# Nanobody substitutions on a helical surface of Cmr5

The nanobody covered a helical surface of Cmr5, a protein of the CRISPR type III-B/RAMP module. The site combined exposed nonpolar side chains, a few charged ones and a short stretch of accessible backbone. Every structure and outcome described here came from computational prediction, and binding was never measured.

Target sequence: MANKTLEQEIAKFAYEKVKNSSENDKRNFKKLPALIITNGLIPTLAYYKEERNIYEAISDWLKNKKLIEGDALNYLLNSHSETLRRATLEVLKLSEYLKRFSEIEGE

Starting nanobody: QVQLQESGGGLVQAGGSLRLSCAASGHTFEDYSMGWFRQAPGKEREFVGAIVLALGITSYADSVKDRFTISRDNAKNTVYLEMNNLKPEDTAVYYCAANDIAPRRFANPGSIEYWGQGTQVTVSS

Co-folded model of the target and the binder:
């Protein structure tokens, strides 16, 4: 079987999360890259702790990349800076796709 | 060790444009964010905007959104701040800043790893 490229994998994952998301979720997805850049990944996760769809999109992706186990916030709070750096870059990449698809699906 | 050198500051009329540059030397920058802060007289240093060098993703303070643009030239290890429709309120010393992408708050000056020396931007009315 042909393997998907890394870009196809991220794009497909983000599209599926956005396609079934609410308008509130789409607003949150649009803010995600900027929030991570300005505040960092851990504060962003804490901010969205009760926003199930946003939190799970981030958590599921990080589990797919084997960068976390269990609860994302708890795991990353106790992780080494290298793991947190890798996780931050992966979530930033995902967040651009989430934002772009949210802009397309409806403002 | 990272060294940052700003250039491009000066005097400009309100409504005008100016482009600042920040050249970085030393360390590889793949894992860094770079950005800009400014400090007006009598005020604290405030976040203007940032770019994630590996990804090109940007973020801006609300006060400059839609007027300022950050771009990069990775071949030159240089980040630019294009400032359009300048207002007297934009008068400040502008500082280049760089941080490891790790989970420090880039918008917090106390978390910044590397600073430039600053360049003065003055907007006359």
């Amino acid at each position: 079987m042909a393997n998907k490229t890394l870009e196809q994998e991220i794009a497909k994952f983000a599209y599926e999360k956005v396609k079934n998301s609410s308008e509130n979720d789409k607003r949150n997805f649009k803010k995600l890259p900027a929030l991570i850049i300005t505040n960092g990944l851990i504060p962003t996760l804490a901010y969205y702790k009760e926003e199930r769809n946003i939190y799970e999109a981030i958590s599921d992706w990080l589990k797919n990349k084997k960068l976390i186990e269990g609860d994302a916030l708890n795991y990353l709070l106790n992780s080494h800076s290298e793991t947190l750096r890798r996780a931050t870059l992966e979530v930033l990449k995902l967040s651009e796709y989430l934002k772009r698809f949210s802009e397309i699906e409806g403002e | 060790q990272v060294q940052l050198q700003e250039s491009g500051g000066g005097l400009v009329q309100a409504g005008g444009s100016l482009r600042l540059s920040c050249a970085a030397s030393g360390h590889t920058f793949e894992d860094y964010s770079m950005g800009w802060f400014r400090q007006a007289p009598g005020k604290e240093r405030e976040f203007v905007g940032a770019i994630v060098l590996a990804l090109g993703i940007t973020s801006y303070a609300d006060s400059v959104k839609d007027r300022f643009t950050i771009s990069r030239d990775n071949a030159k290890n240089t980040v630019y701040l294009e400032m359009n429709n300048l207002k007297p309120e934009d008068t400040a010393v502008y500082y280049c800043a760089a941080n490891d992408i790790a989970p420090r708050r880039f918008a917090n000056p106390g978390s910044i790893e590397y600073w430039g020396q600053g360049t003065q931007v003055t907007v006359s009315s």

Residues were numbered sequentially along each chain, without an antibody numbering scheme. One half of the site ran from target A34 to G40, and the other was a helix bearing L84 through E96. In the starting model, the binder's CDR2 loop lay over target I37 and L92, while CDR3 reached from target T38 to R85 and L89. Each variant carried one substitution and was compared with the running best.

## Around target I37 and T38

The first variant changed R to P at position 104 in CDR3, where the arginine had no consistent contact with the target. It was predicted to bind better and became the running best. The proline packed against target I37 and G40, and binder F106 gained a backbone hydrogen bond to I37. Binder L55 also reached target L89, although binder D31 and I101 each lost a contact. A compact nonpolar residue probably suited this uncharged spot better than a long, charged one.

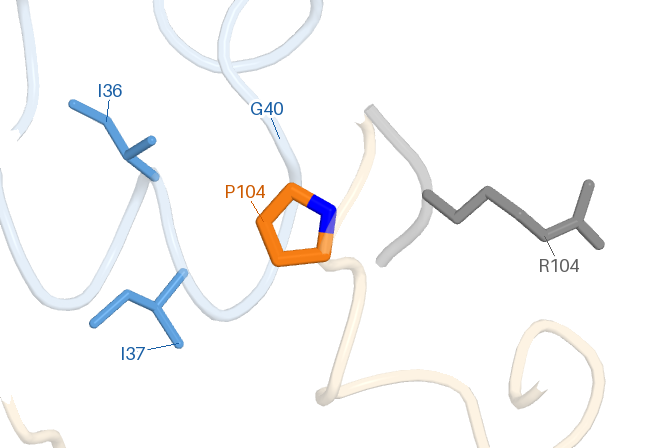
R to P at position 104 near target I36, I37 and G40, with the old binder laid onto the new pose, the old side chain gray, the new one orange and target residues blue. Each close-up shows one of several predicted models, with close polar atoms joined by dashes; some don't hold up in repeat predictions, and the text doesn't count them.

In CDR2, the isoleucine at position 57 rested on target L92 and E96. The substitution of I to K was predicted to destabilize the complex severely, and no reliable binding pose emerged. A lysine might have paired with E96, but the result suggested that nonpolar cover for L92 mattered more.

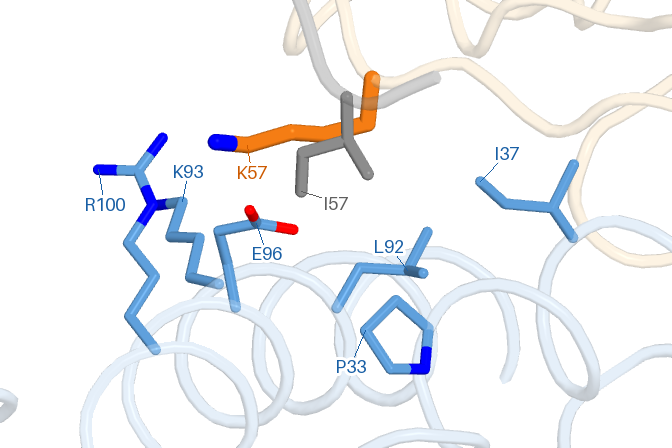
I to K at position 57, shown with target I37, L92, K93 and E96.

Next came V to M at position 52, whose valine touched both target I37 and L92. Predicted binding was far worse, and the model could not place the binder with confidence. Methionine is also nonpolar, so its greater length was the likelier problem in the space between these two side chains.

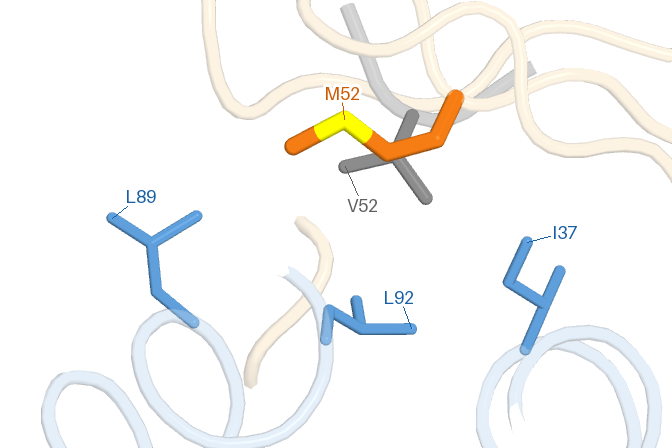
V to M at position 52, shown with target I37, L89 and L92.

The CDR3 alanine at position 107 packed against target T38 and formed a backbone hydrogen bond with it. With A to T at this position, the nanobody was predicted to bind worse. Threonine kept the packing but lost the hydrogen bond, and binder P104 and F106 lost their contacts with target I37. Binder D31 and I101 each regained a contact. Branching next to the backbone may have pushed the loop out of alignment.

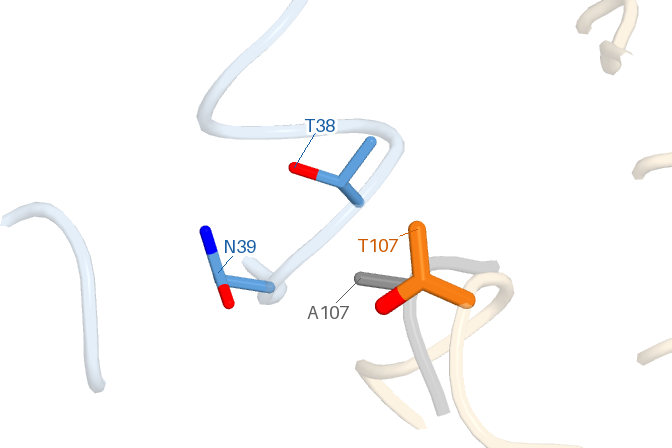
A to T at position 107, shown with target T38 and N39.

A further variant carried A to I at position 50, a CDR2 residue that only grazed target I37. This was predicted to destabilize the complex greatly and left no dependable pose. The light contact made by alanine apparently did not mean that there was room for a larger side chain.

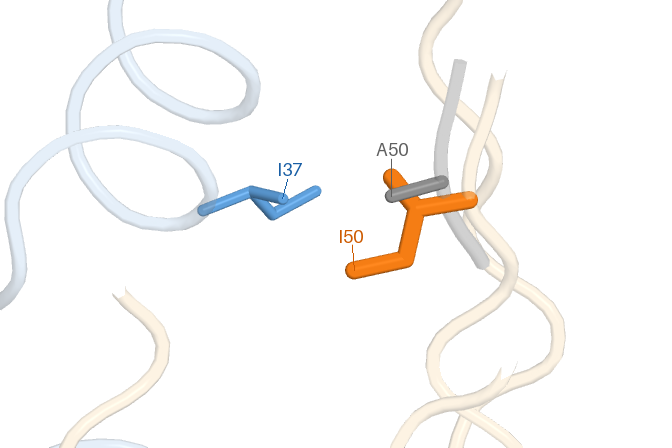
A to I at position 50, shown with target I37.

A to N at position 107 again replaced the alanine that packed on and hydrogen-bonded to target T38. Predicted binding was essentially unchanged, and the running best kept alanine. Asparagine preserved both interactions, although binder P104 and F106 lost the same I37 contacts as with threonine. The comparison pointed to the backbone hydrogen bond at 107 as the feature separating the two variants.

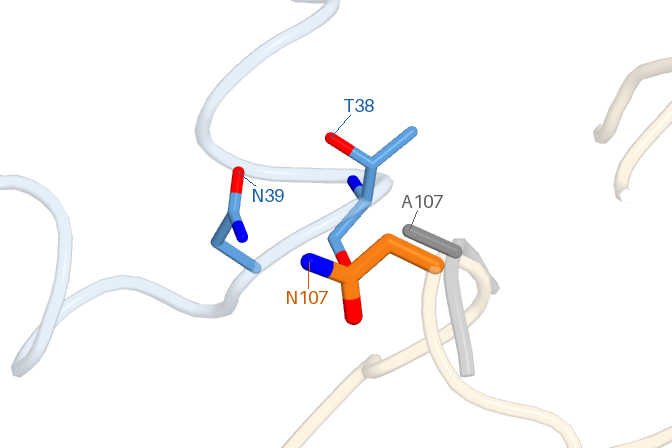
A to N at position 107, shown with target T38 and N39.

The alanine at the edge of target I37 was then changed from A to Y at position 50. The variant was predicted to bind far worse and had no convincing pose. Since both an aliphatic and an aromatic replacement had this effect, size seemed to be the limit.

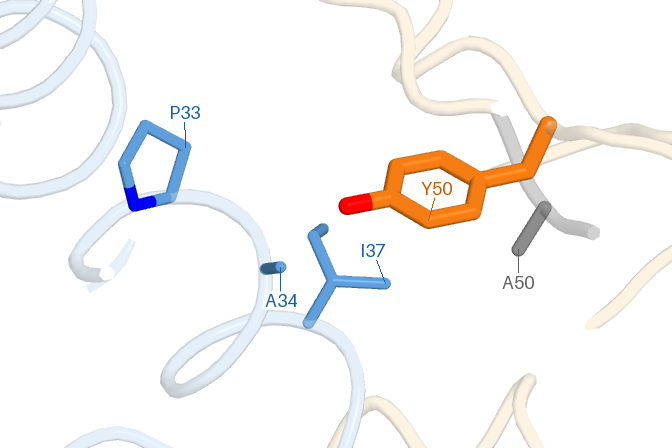
A to Y at position 50, shown with target P33, A34 and I37.

In CDR1, S to T at position 33 altered a serine that had no lasting contact with the target. The substitution was predicted to stabilize the complex and was carried forward. Threonine brushed target I37, and binder I101 gained packing against target T88. The added methyl group may have filled a small gap, though so light a contact explained the gain only in part.

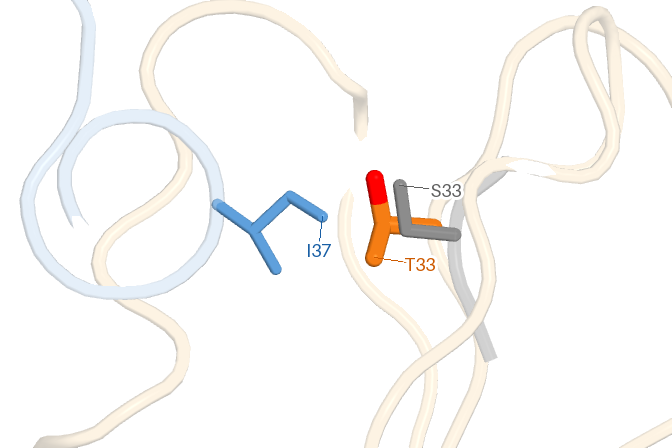
S to T at position 33 of the binder, shown with target I37.

## The middle of CDR3

The proline at position 103 made only marginal contact with target L84. Changing P to F gave a variant that was predicted to bind better, and it became the running best. Phenylalanine packed against L84, binder P104 extended its contacts to target T38 and N39, and binder I57 reached target I37. Binder A107 no longer packed on T38. The broad ring probably covered more of the exposed leucine, and removing a proline may also have let the loop settle.

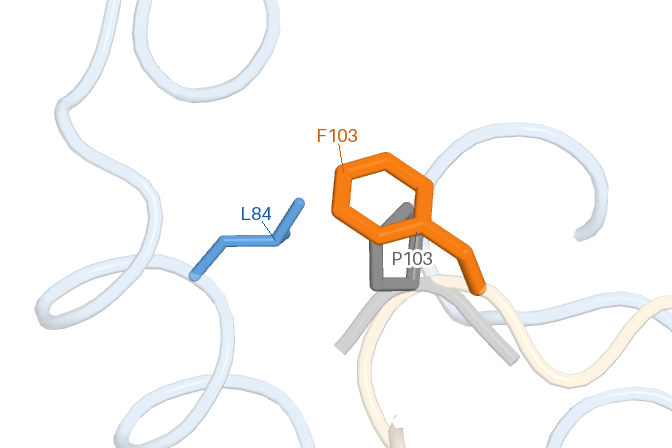
P to F at position 103, shown with target L84.

By this stage the proline at 104 touched target I37, T38, N39 and G40. P to L at position 104 left the predicted stability of the complex about the same, so proline was retained. Leucine instead packed against target I36 and formed a backbone hydrogen bond with G40. The loop gained contacts with target S81 and L92, while losses included F103 packing on target L84 and the backbone bond from R105 to target T38. These changes appeared to cancel, suggesting that the proline ring itself was not essential.

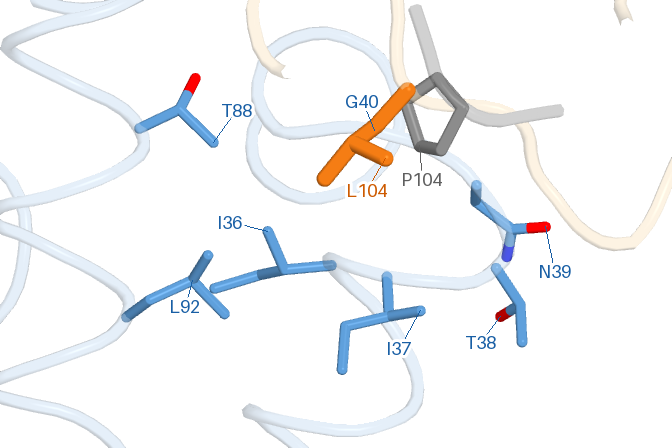
P to L at position 104, shown with target I36 through G40, T88 and L92.

## The helix face around target L89

L to M at position 55 replaced a CDR2 leucine that lay against target L89, L92 and K93. Binding was predicted to be worse. Methionine reached the same three residues, but neighboring binder I57 lost its contact with L92. The flexible, unbranched chain may have fitted this patch less snugly than leucine.

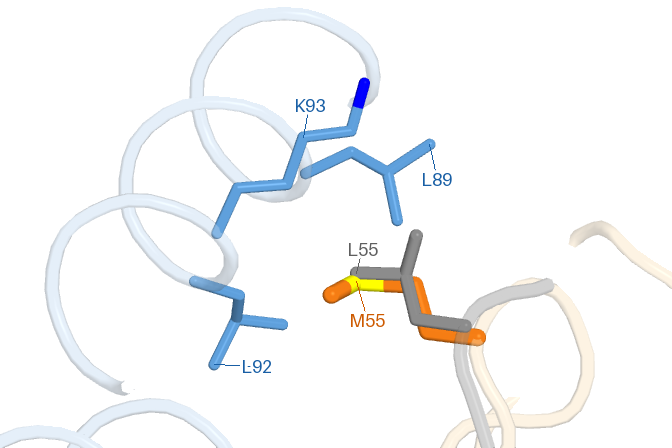
L to M at position 55, shown with target L89, L92 and K93.

The same leucine, with its three contacts, was next changed from L to F at position 55. The model predicted a large destabilization of the complex. Phenylalanine kept target L89 and K93 but missed L92, and contacts in CDR1 and CDR3 were rearranged, with both gains and losses. A flat ring probably could not sit against L92 as the branched leucine had.

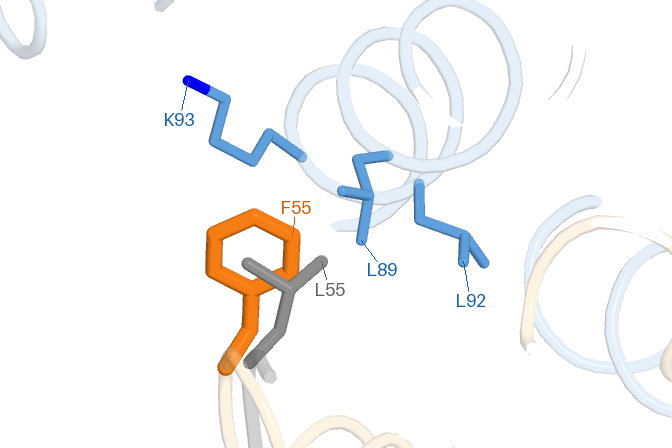
L to F at position 55, shown with target L89, L92 and K93.

In CDR3, the isoleucine at position 101 packed against target R85 and L89. The I to F substitution was predicted to stabilize the complex and entered the running best. Phenylalanine kept both contacts and added target T88. Binder D31 formed a salt bridge with R85, while binder A102 lost contact with target L84. The ring seemed to span more of the helix face and may have helped to position the arginine for charge pairing.

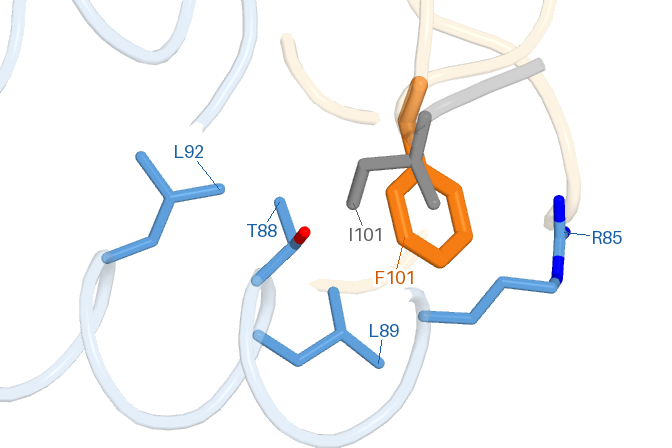
I to F at position 101, shown with target R85, T88, L89 and L92.

## Contacts across the three CDR loops

P to A at position 104 shortened the residue that covered target I37 through G40. This variant was predicted to bind much worse. Alanine only skimmed target I36, I37 and G40. Binder R105 lost its backbone hydrogen bond to target T38 and binder F106 its packing there, although the loop made a few new contacts elsewhere. Given that leucine had been tolerated, the likely cause was too little nonpolar bulk.

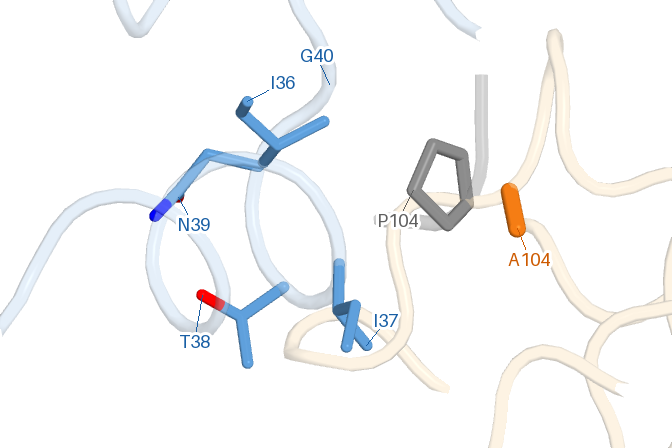
P to A at position 104, shown with target I36 through G40.

Another variant placed L to Y at position 55, where leucine still touched target L89, L92 and K93. A marked destabilization of the complex was predicted. Like phenylalanine, tyrosine retained L89 and K93 but lost L92, and no other contacts changed. This supported the inference that an aromatic ring was a poor shape for the patch.

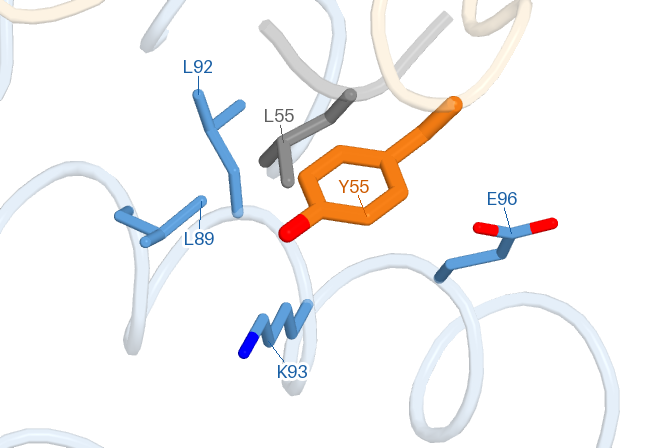
L to Y at position 55, shown with target L89, L92, K93 and E96.

The arginine at position 105 engaged target T38 through a backbone hydrogen bond. R to K made no appreciable difference to predicted binding, and arginine stayed in the running best. Lysine formed the same bond, as might be expected for a main-chain interaction and a replacement of like charge.

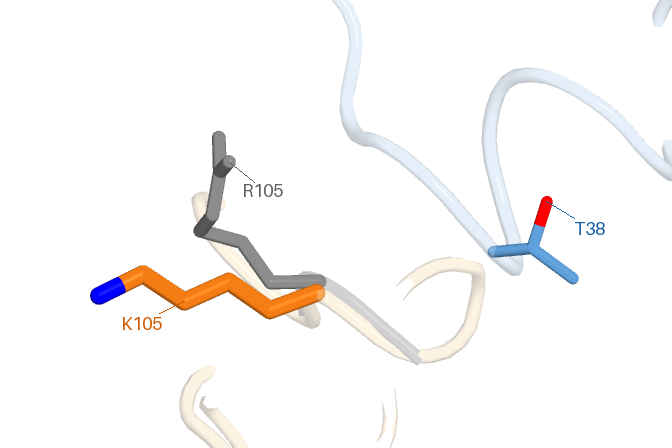
R to K at position 105, shown with target T38.

T to I at position 33 enlarged the binder residue that lightly touched target I37. The nanobody was predicted to bind far worse. Isoleucine made no closer contact with I37, and the salt bridge from binder D31 to target R85 disappeared. Binder F103 and P104 lost packing on target L84 and T38, respectively, while F101 and A107 each gained a contact. The position may have had room for threonine but little more, or may have needed the hydroxyl shared by serine and threonine.

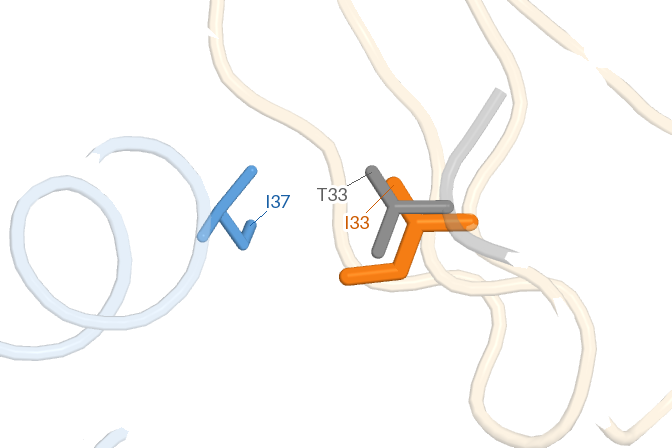
T to I at position 33 of the binder, shown with target I37.

## The interface as a whole

The best design overall combined S to T at position 33, I to F at 101, P to F at 103 and R to P at 104. It was predicted to bind far better than the starting nanobody, and its interface was modelled with confidence.

Final nanobody: QVQLQESGGGLVQAGGSLRLSCAASGHTFEDYTMGWFRQAPGKEREFVGAIVLALGITSYADSVKDRFTISRDNAKNTVYLEMNNLKPEDTAVYYCAANDFAFPRFANPGSIEYWGQGTQVTVSS

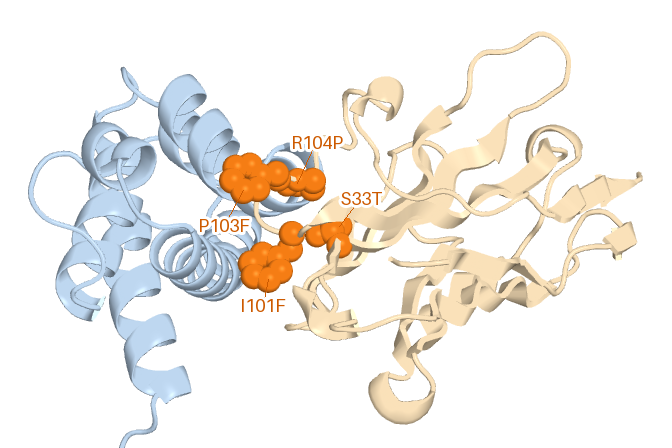
The whole final complex, with the target pale blue, the binder pale orange and the side chains that differ from the start as orange spheres.

The predictions favored nonpolar cover for the target's I37, L84, L89 and L92, with a shape suited to each position. In CDR2, the preferred residues were the branched aliphatic V52, L55 and I57. In CDR3, phenylalanines were favored at 101, over target R85, T88 and L89, and at 103, over target L84. Position 104 called for a nonpolar residue of moderate size, either proline or leucine, and position 33 did best with threonine.

Polar contacts completed the modelled interface. Binder D31 and D100 formed salt bridges with target R85, and the backbone of binder R105 and F106 bonded to target T38, which framework residue F47 also packed against. Lysine at 105 and asparagine at 107 were tolerated without gain. The predictions argued against enlarging A50, methionine at 52 or 55, aromatic rings at 55, lysine at 57, isoleucine at 33, alanine or arginine at 104, and threonine at 107.